# Mutating a minibinder against a stonustoxin subunit beta-like protein

Target, a stonustoxin subunit beta-like protein from Euteleosteomorpha, possibly just one domain: MLMKLYFFLPSDAHELILDPNTAHKNLCLSEENRKVTWGEEKQSYRRHPERFDQCPQVLCEQSLDGCCYWEVEVTEPFNIGVTYKPTRRSGDVDDCKLGCNDKSWSLICSDEGCYTLHCSQRVNVSSLCQRSSRVGVYLDWPAGSLSFYRVLSSNWVHLHTFRTTFSEPLYPAVELRTHSSALFC

Starting binder, 67 residues: QEVIEAEVNMSDDSPEVAQAAKKKVRKQAKRLLKRAKGNKKARRFIKFQMQRNLQLVDREHERLKAQ

In silico complex, binder last:
């Protein structure tokens, strides 16, 4: 019996860059829009219909509909994941919150532990054991799977896999809180 | 998106068949890593996929043992 295994090659679409037009005013972008940091002093962003006004979130510019892998260097507390293109950007409501609706899937970590979030349903996962760590995200959009890994120097520790049918391209997204950051590597 | 396929033989539940399949996965990954010298992101993705493919072989091996 033969088993088929695949290696997908990266494309320019895997160069993930944060979209400043979507960033909440407390989120400062740096390092050529690869890093986002929470700041107490609000940014002077222009008004934009795609900007989150209450949820401290930002999206990447790229949407993904293939087999994609990226790593994020994170400082807790953080919420990282993917979302269909949000139609609602205003308010502090579940429709805007990453992982709190049927359009988004995410991993949340804080000093109280880690869990995944979809439709506000939590699944506890292994703690990262460090305030600063590296998380790997693997999207297999055609197969309907999204997986999170703790990235160690020589290994990937599986945290969780969401299995579903994706119907729209997915945008990587970050929600931060005070003293936290994310760097797309 | 460009895809490289590696076919591996999983003919029975022997450890030798599983190890030969893993060797083929590692050999394919090594070739891709040589092509990606100087590209850190590509190399990380190749290494991630190598580990994932090795785990798929291990899962198939365990499935065959359970038959």
């Amino acid at each position: 019996m033969l088993m088929k295994l695949y290696f997908f090659l990266p494309s320019d679409a895997h160069e993930l860059i944060l979209d400043p037009n979507t960033a909440h005013k407390n989120l400062c972008l740096s390092e050529e829009n690869r890093k986002v940091t929470w700041g107490e002093e609000k940014q002077s962003y222009r008004r934009h219909p795609e900007r989150f006004d209450q949820c401290p979130q930002v999206l990447c510019e790229q949407s993904l509909d293939g087999c994609c892998y990226w790593e994020v260097e994170v400082t807790e507390p953080f919420n990282i994941g993917v979302t269909y293109k949000p139609t609602r950007r205003s308010g502090d409501v579940d429709d805007c919150k990453l992982g709190c609706n049927d359009k988004s899937w995410s991993l949340i970590c804080s000093d109280e532990g880690c869990y995944t979030l979809h439709c506000s349903q939590r699944v506890n996962v292994s703690s990262l054991c460090q305030r600063s760590s590296r998380v790997g995200v693997y999207l297999d959009w055609p197969a309907g799977s999204l997986s999170f890994y703790r990235v160690l120097s020589s290994n990937w520790v599986h945290l969780h896999t969401f299995r579903t049918t994706f119907s729209e391209p997915l945008y990587p997204a970050v929600e931060l809180r005070t003293h936290s950051s994310a760097l797309f590597c | 998106q460009e895809v490289i396929e590696a076919e591996v033989n999983m003919s029975d539940d022997s450890p030798e068949v599983a190890q030969a399949a893993k060797k083929k996965v590692r050999k394919q990954a090594k070739r891709l890593l040589k092509r990606a010298k100087g590209n850190k992101k590509a190399r990380r993705f190749i290494k991630f996929q190598m580990q994932r493919n090795l785990q798929l072989v291990d899962r198939e091996h365990e499935r065959l043992k359970a038959q």

The site centers on the target's N-terminal strand and adjoining residues, M1 to P10, and a neighboring surface bearing Y69, Y138, Y149 and W156. The binder pairs its own strand with the target's, while its two helices supply side-chain contacts.

All structures and outcomes here are computed, so even plausible effects on binding remain unmeasured predictions. Each step mutates the template, meaning the best binder so far.

## Step 1: F48Y/Q51R/R52S/L56M

All four positions lie on the binder's second helix. F48 rests against target Y69, Y138, Y149 and W156, Q51 hydrogen-bonds to the W156 backbone, R52 meets Y138, and L56 meets L5.

The variant underperforms badly in silico and cannot be placed reliably on the target. Disturbing several neighboring contacts at once may be too much, but no single mutation can be blamed.

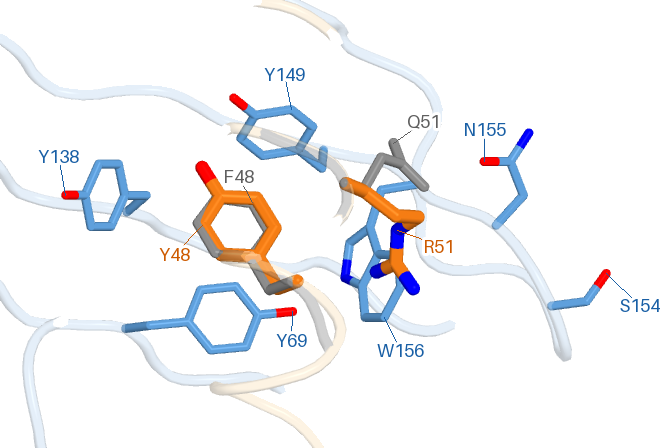
F48Y and Q51R overlaid on the template's pose near target Y69, Y138, Y149 and W156, with old side chains gray, new ones orange and target residues blue. These views use one predicted model apiece and draw its polar contacts as dashes; the text goes by what most predictions agree on, which may be fewer bonds.

## Step 2: A6V/L32Y/Q49V/R52I

Binder A6 pairs with the backbone of target L5. L32, on the first helix, touches target F7; Q49 contacts F7 and F8 and hydrogen-bonds to the F8 backbone; R52 meets Y138.

The modelled interface deteriorates sharply. V6 adds contact with target F7, Y32 reaches L9, and I52 shifts to Y149. Valine at 49 cannot make glutamine's hydrogen bond, a plausible cost, though the mutations are not separated.

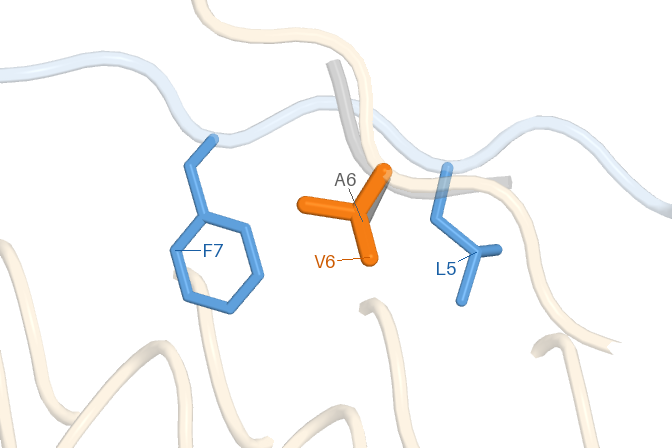
A6V beside target L5 and F7.

## Step 3: Q28E/R52M

Q28, on the binder's first helix, leans on target F7, and R52 on Y138.

Performance in silico is essentially unchanged, and the template stays. E28 still touches target F7, while M52 trades Y138 for Y149. Neither the amide at 28 nor the positive charge at 52 appears essential.

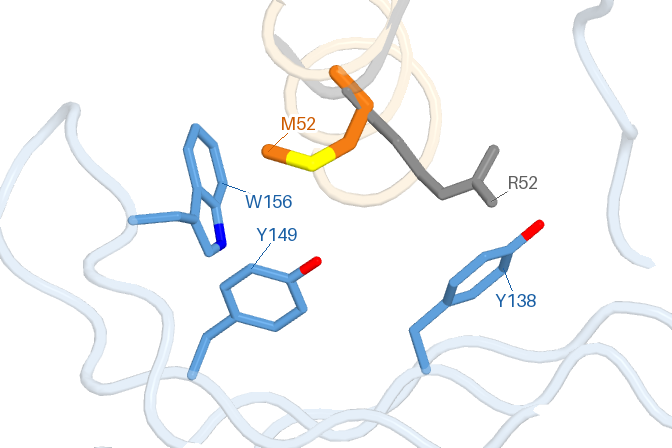
R52M with target Y138, Y149 and W156.

## Step 4: R35W/F48H

Binder R35, on the first helix, only grazes target L9, whereas F48 sits within the target's aromatic cluster.

This pair falls far short of the template in silico, yielding no dependable binding arrangement. The smaller, more polar histidine may suit the cluster poorly, although the bulky tryptophan could also contribute.

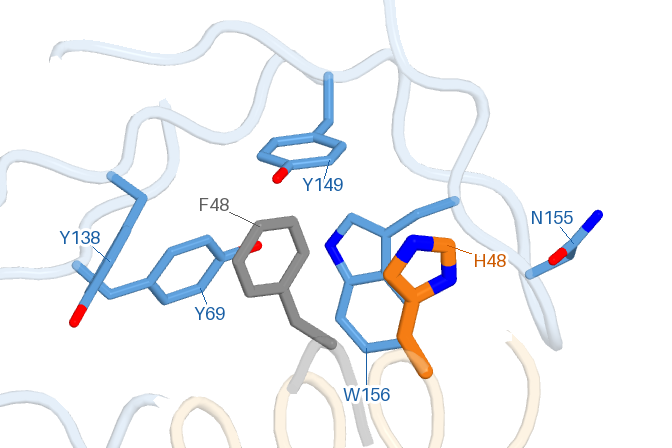
F48H among target Y69, Y138, Y149 and W156.

## Step 5: L32V/R35F

On the binder's first helix, L32 covers target F7 and R35 brushes L9.

The modelled interface deteriorates. V32 loses target F7 and only skims L9, and F35 finds no lasting partner. Valine is probably too short to do leucine's job.

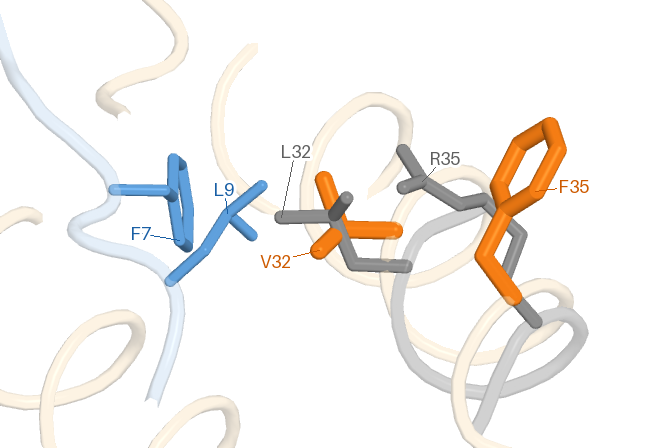
L32V and R35F near target F7 and L9.

## Step 6: V8Q/R35A

V8, in the binder's strand, pairs with the backbone of target M3 and nestles against M3 and L5. R35 has only its marginal contact with L9.

The result underperforms in silico. Q8 keeps the backbone pairing and the L5 contact but no longer packs against M3, and A35 makes no stable contact. A polar amide likely suits this greasy patch less than valine does.

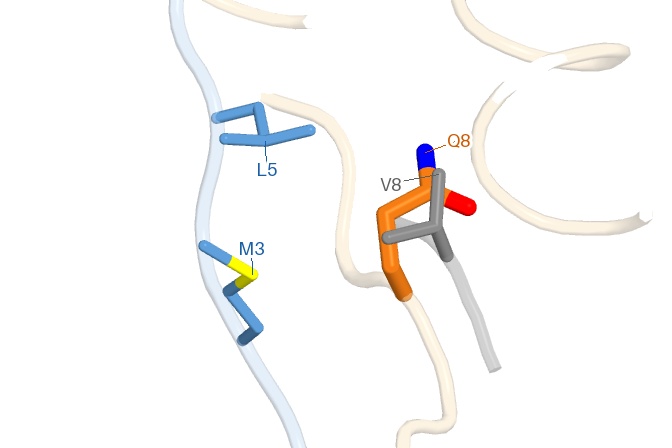
V8Q beside target M3 and L5.

## Step 7: Q1H/E7D

The binder's terminal Q1 contacts target F8 and C67, hydrogen-bonding to the C67 backbone. E7, in the strand, lies against target K4.

Here the modelled interface deteriorates severely. H1 exchanges those contacts for target G66. D7 forms a salt bridge with target K4, but binder E5 loses its own, along with its hydrogen bond to Y6. The gain apparently fails to offset these losses.

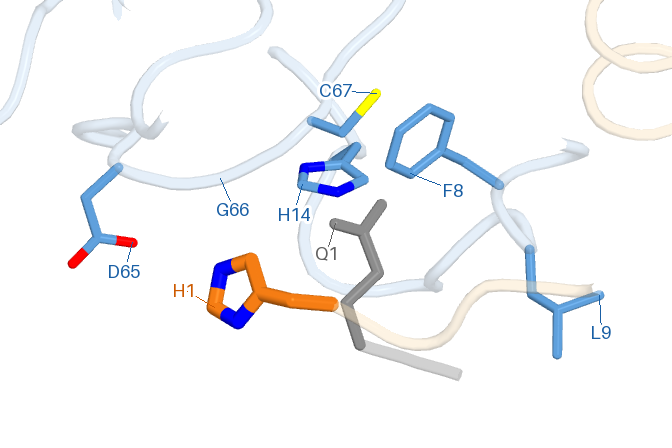
Q1H with target F8, G66 and C67.

## Step 8: A6P/F48Y

Binder A6 makes a backbone hydrogen bond with target L5, and F48 occupies the aromatic cluster.

The variant underperforms by a wide margin in silico, with its placement unresolved. Proline lacks the amide hydrogen used in strand pairing, and tyrosine brings a hydroxyl that the cluster may not accommodate. Either could be responsible.

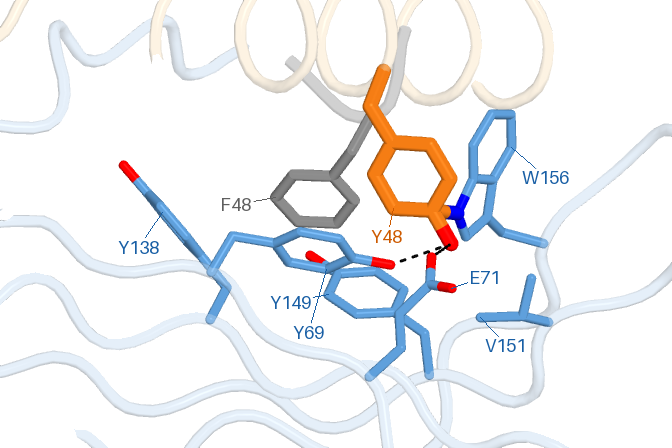
F48Y among target Y69, Y138, Y149 and W156.

## Step 9: E2A/L32A

E2, just before the binder's strand, touches target L9 and pairs with its backbone. L32 covers target F7.

The modelled interface deteriorates. A2 preserves both interactions, but A32 pulls clear of the target. As in step 5, a shortened residue 32 is the likelier cause.

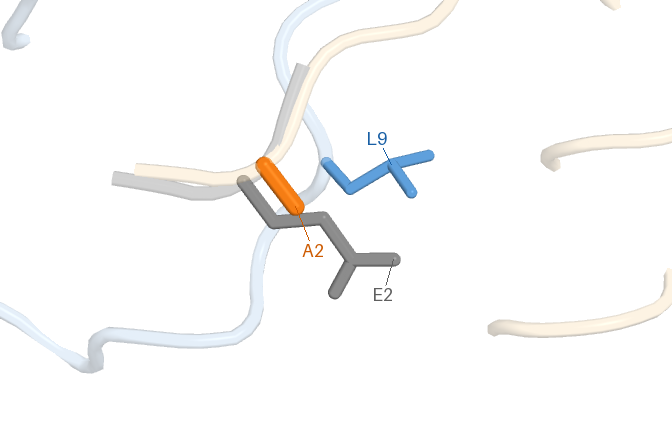
E2A beside target L9.

## Step 10: E5D/M10I/R35F/F45L

In the binder's strand, E5 forms a salt bridge with target K4 and a hydrogen bond with Y6. Loop residue M10 pairs with target M1 and touches M3, R35 grazes L9, and F45, on the second helix, contacts F8, P10, Y69 and Y138.

This combination underperforms in silico. I10 preserves its contacts and F35 makes nothing lasting. D5 loses both polar interactions, and L45 gains target L9 but loses Y138. Reduced reach at 5 and 45 may explain the decline.

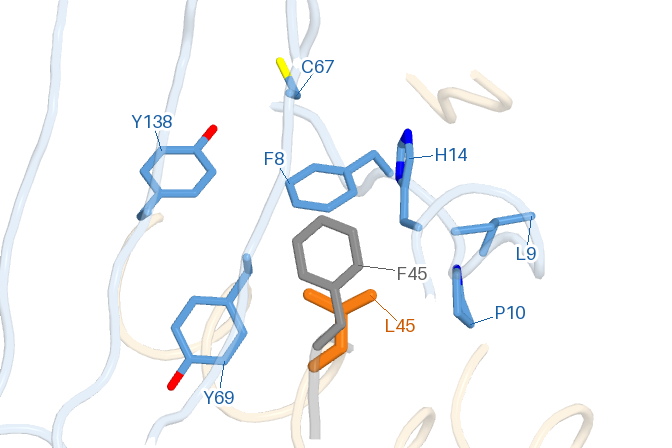
F45L with target F8, L9, P10, Y69 and Y138.

## Step 11: A36F/K41S

A36, on the binder's first helix, makes no regular target contact. K41, on the second, forms a salt bridge with target E15 and a hydrogen bond to the C185 backbone, but lies near the like-charged R34.

The modelled interface improves, and this variant becomes the template. F36 reaches target P10, binder A42 joins it there, and L32 extends to L9. S41 gives up lysine's interactions but also escapes the repulsion. Added nonpolar packing, charge relief or both could account for the gain.

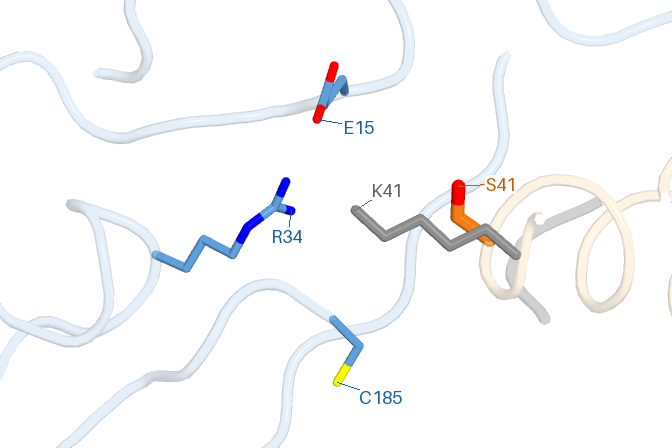
K41S near target E15, R34 and C185.

## Step 12: Q28H/L56I

Binder Q28 touches target F7, and L56 touches L5.

The modelled interface holds about level, so the template is retained. Both replacements keep their partners, suggesting some latitude at these positions.

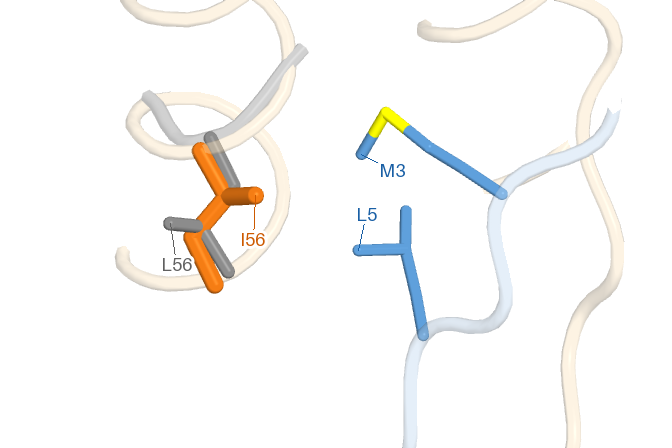
L56I beside target M3 and L5.

## Step 13: I4V/A6V/D12S/K34R

In the binder's strand, I4 pairs with the backbone of target F7 and touches L9, while A6 pairs with L5. Loop residue D12 and helical K34 have no persistent target contacts.

The variant outperforms the template in silico and replaces it. V4 keeps its contacts, V6 adds packing against target F7, and S12 and R34 stay off the interface. Binder E5 loses its salt bridge. Valine favors strands and offers more nonpolar surface than alanine, so A6V may help, but it is never tested alone and also appeared in step 2's much poorer variant.

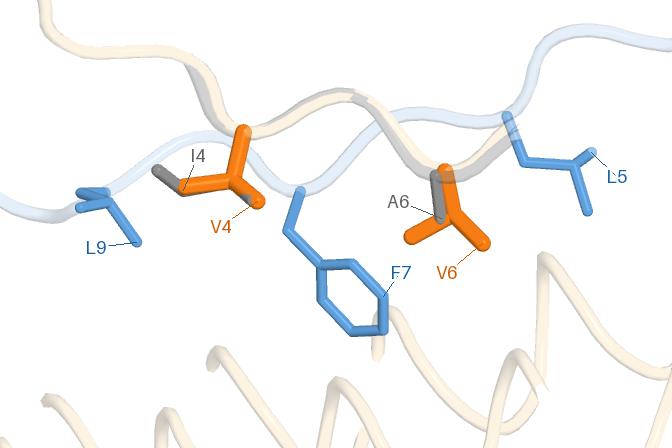
I4V and A6V along target L5, F7 and L9.

## Step 14: F36A/F48M

Binder F36 now covers target L9 and P10, and F48 still fills the aromatic cluster.

The modelled interface deteriorates steeply. A36 loses hold of the target, and M48 retains Y149 and W156 but not Y69 or Y138. Removing both rings probably leaves both patches underpacked.

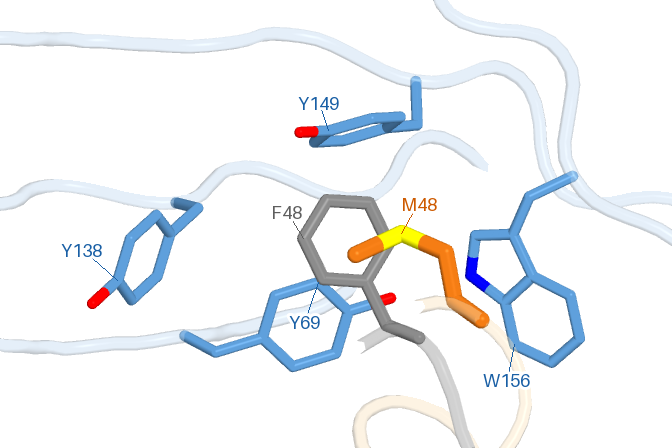
F48M among target Y69, Y138, Y149 and W156.

## Step 15: A42L/F48M

On the binder's second helix, A42 touches target P10 and F48 contacts the aromatic cluster.

In silico, this variant greatly underperforms. L42 still touches P10 and M48 keeps all of phenylalanine's partners, so the contacts explain little. Flexible methionine may fit less snugly than a flat ring, or leucine may crowd its neighbors.

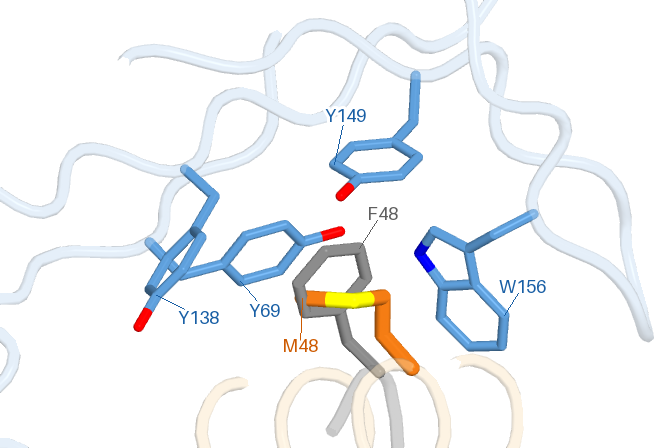
F48M with target Y69, Y138, Y149 and W156.

## The final design

The best design is the step 13 template: QEVVEVEVNMSSDSPEVAQAAKKKVRKQAKRLLRRFKGNKSARRFIKFQMQRNLQLVDREHERLKAQ

It carries I4V/A6V/D12S/K34R/A36F/K41S and far outperforms the starting binder in silico, with a confidently predicted interface.

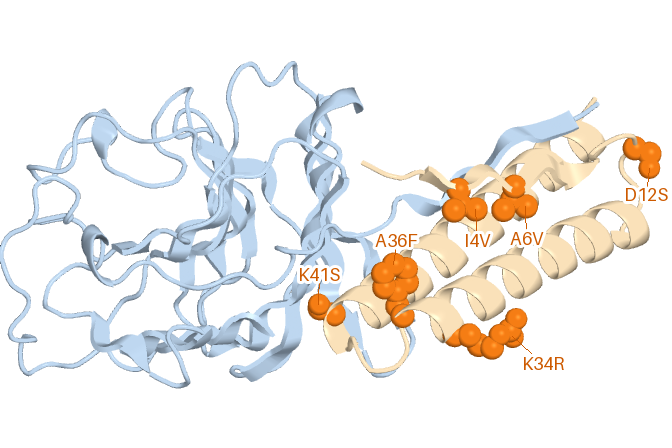
The final complex, with the target pale blue, the binder pale orange and side chains that differ from the start as orange spheres.

## What this target wants

The predictions favor unbroken backbone pairing between binder positions 2, 4, 6, 8 and 10 and target L9, F7, L5, M3 and M1. Valine suits 4, 6 and 8, whereas proline at 6 and glutamine at 8 appear only in poorer variants.

They also favor nonpolar cover over target F7, L9 and P10, from leucine at binder position 32 and phenylalanine at 36 and 45. Phenylalanine at 48 looks especially worth keeping against the aromatic cluster: every variant replacing it fares far worse, though each carries other mutations too.

Binder Q1 and Q49 hydrogen-bond to the target backbone and seem best preserved, while 28, 52 and 56 tolerate some substitutions. Salt bridges from 5 and 41 appear dispensable. On this computed evidence, avoid shrinking the nonpolar anchors or interrupting the strand.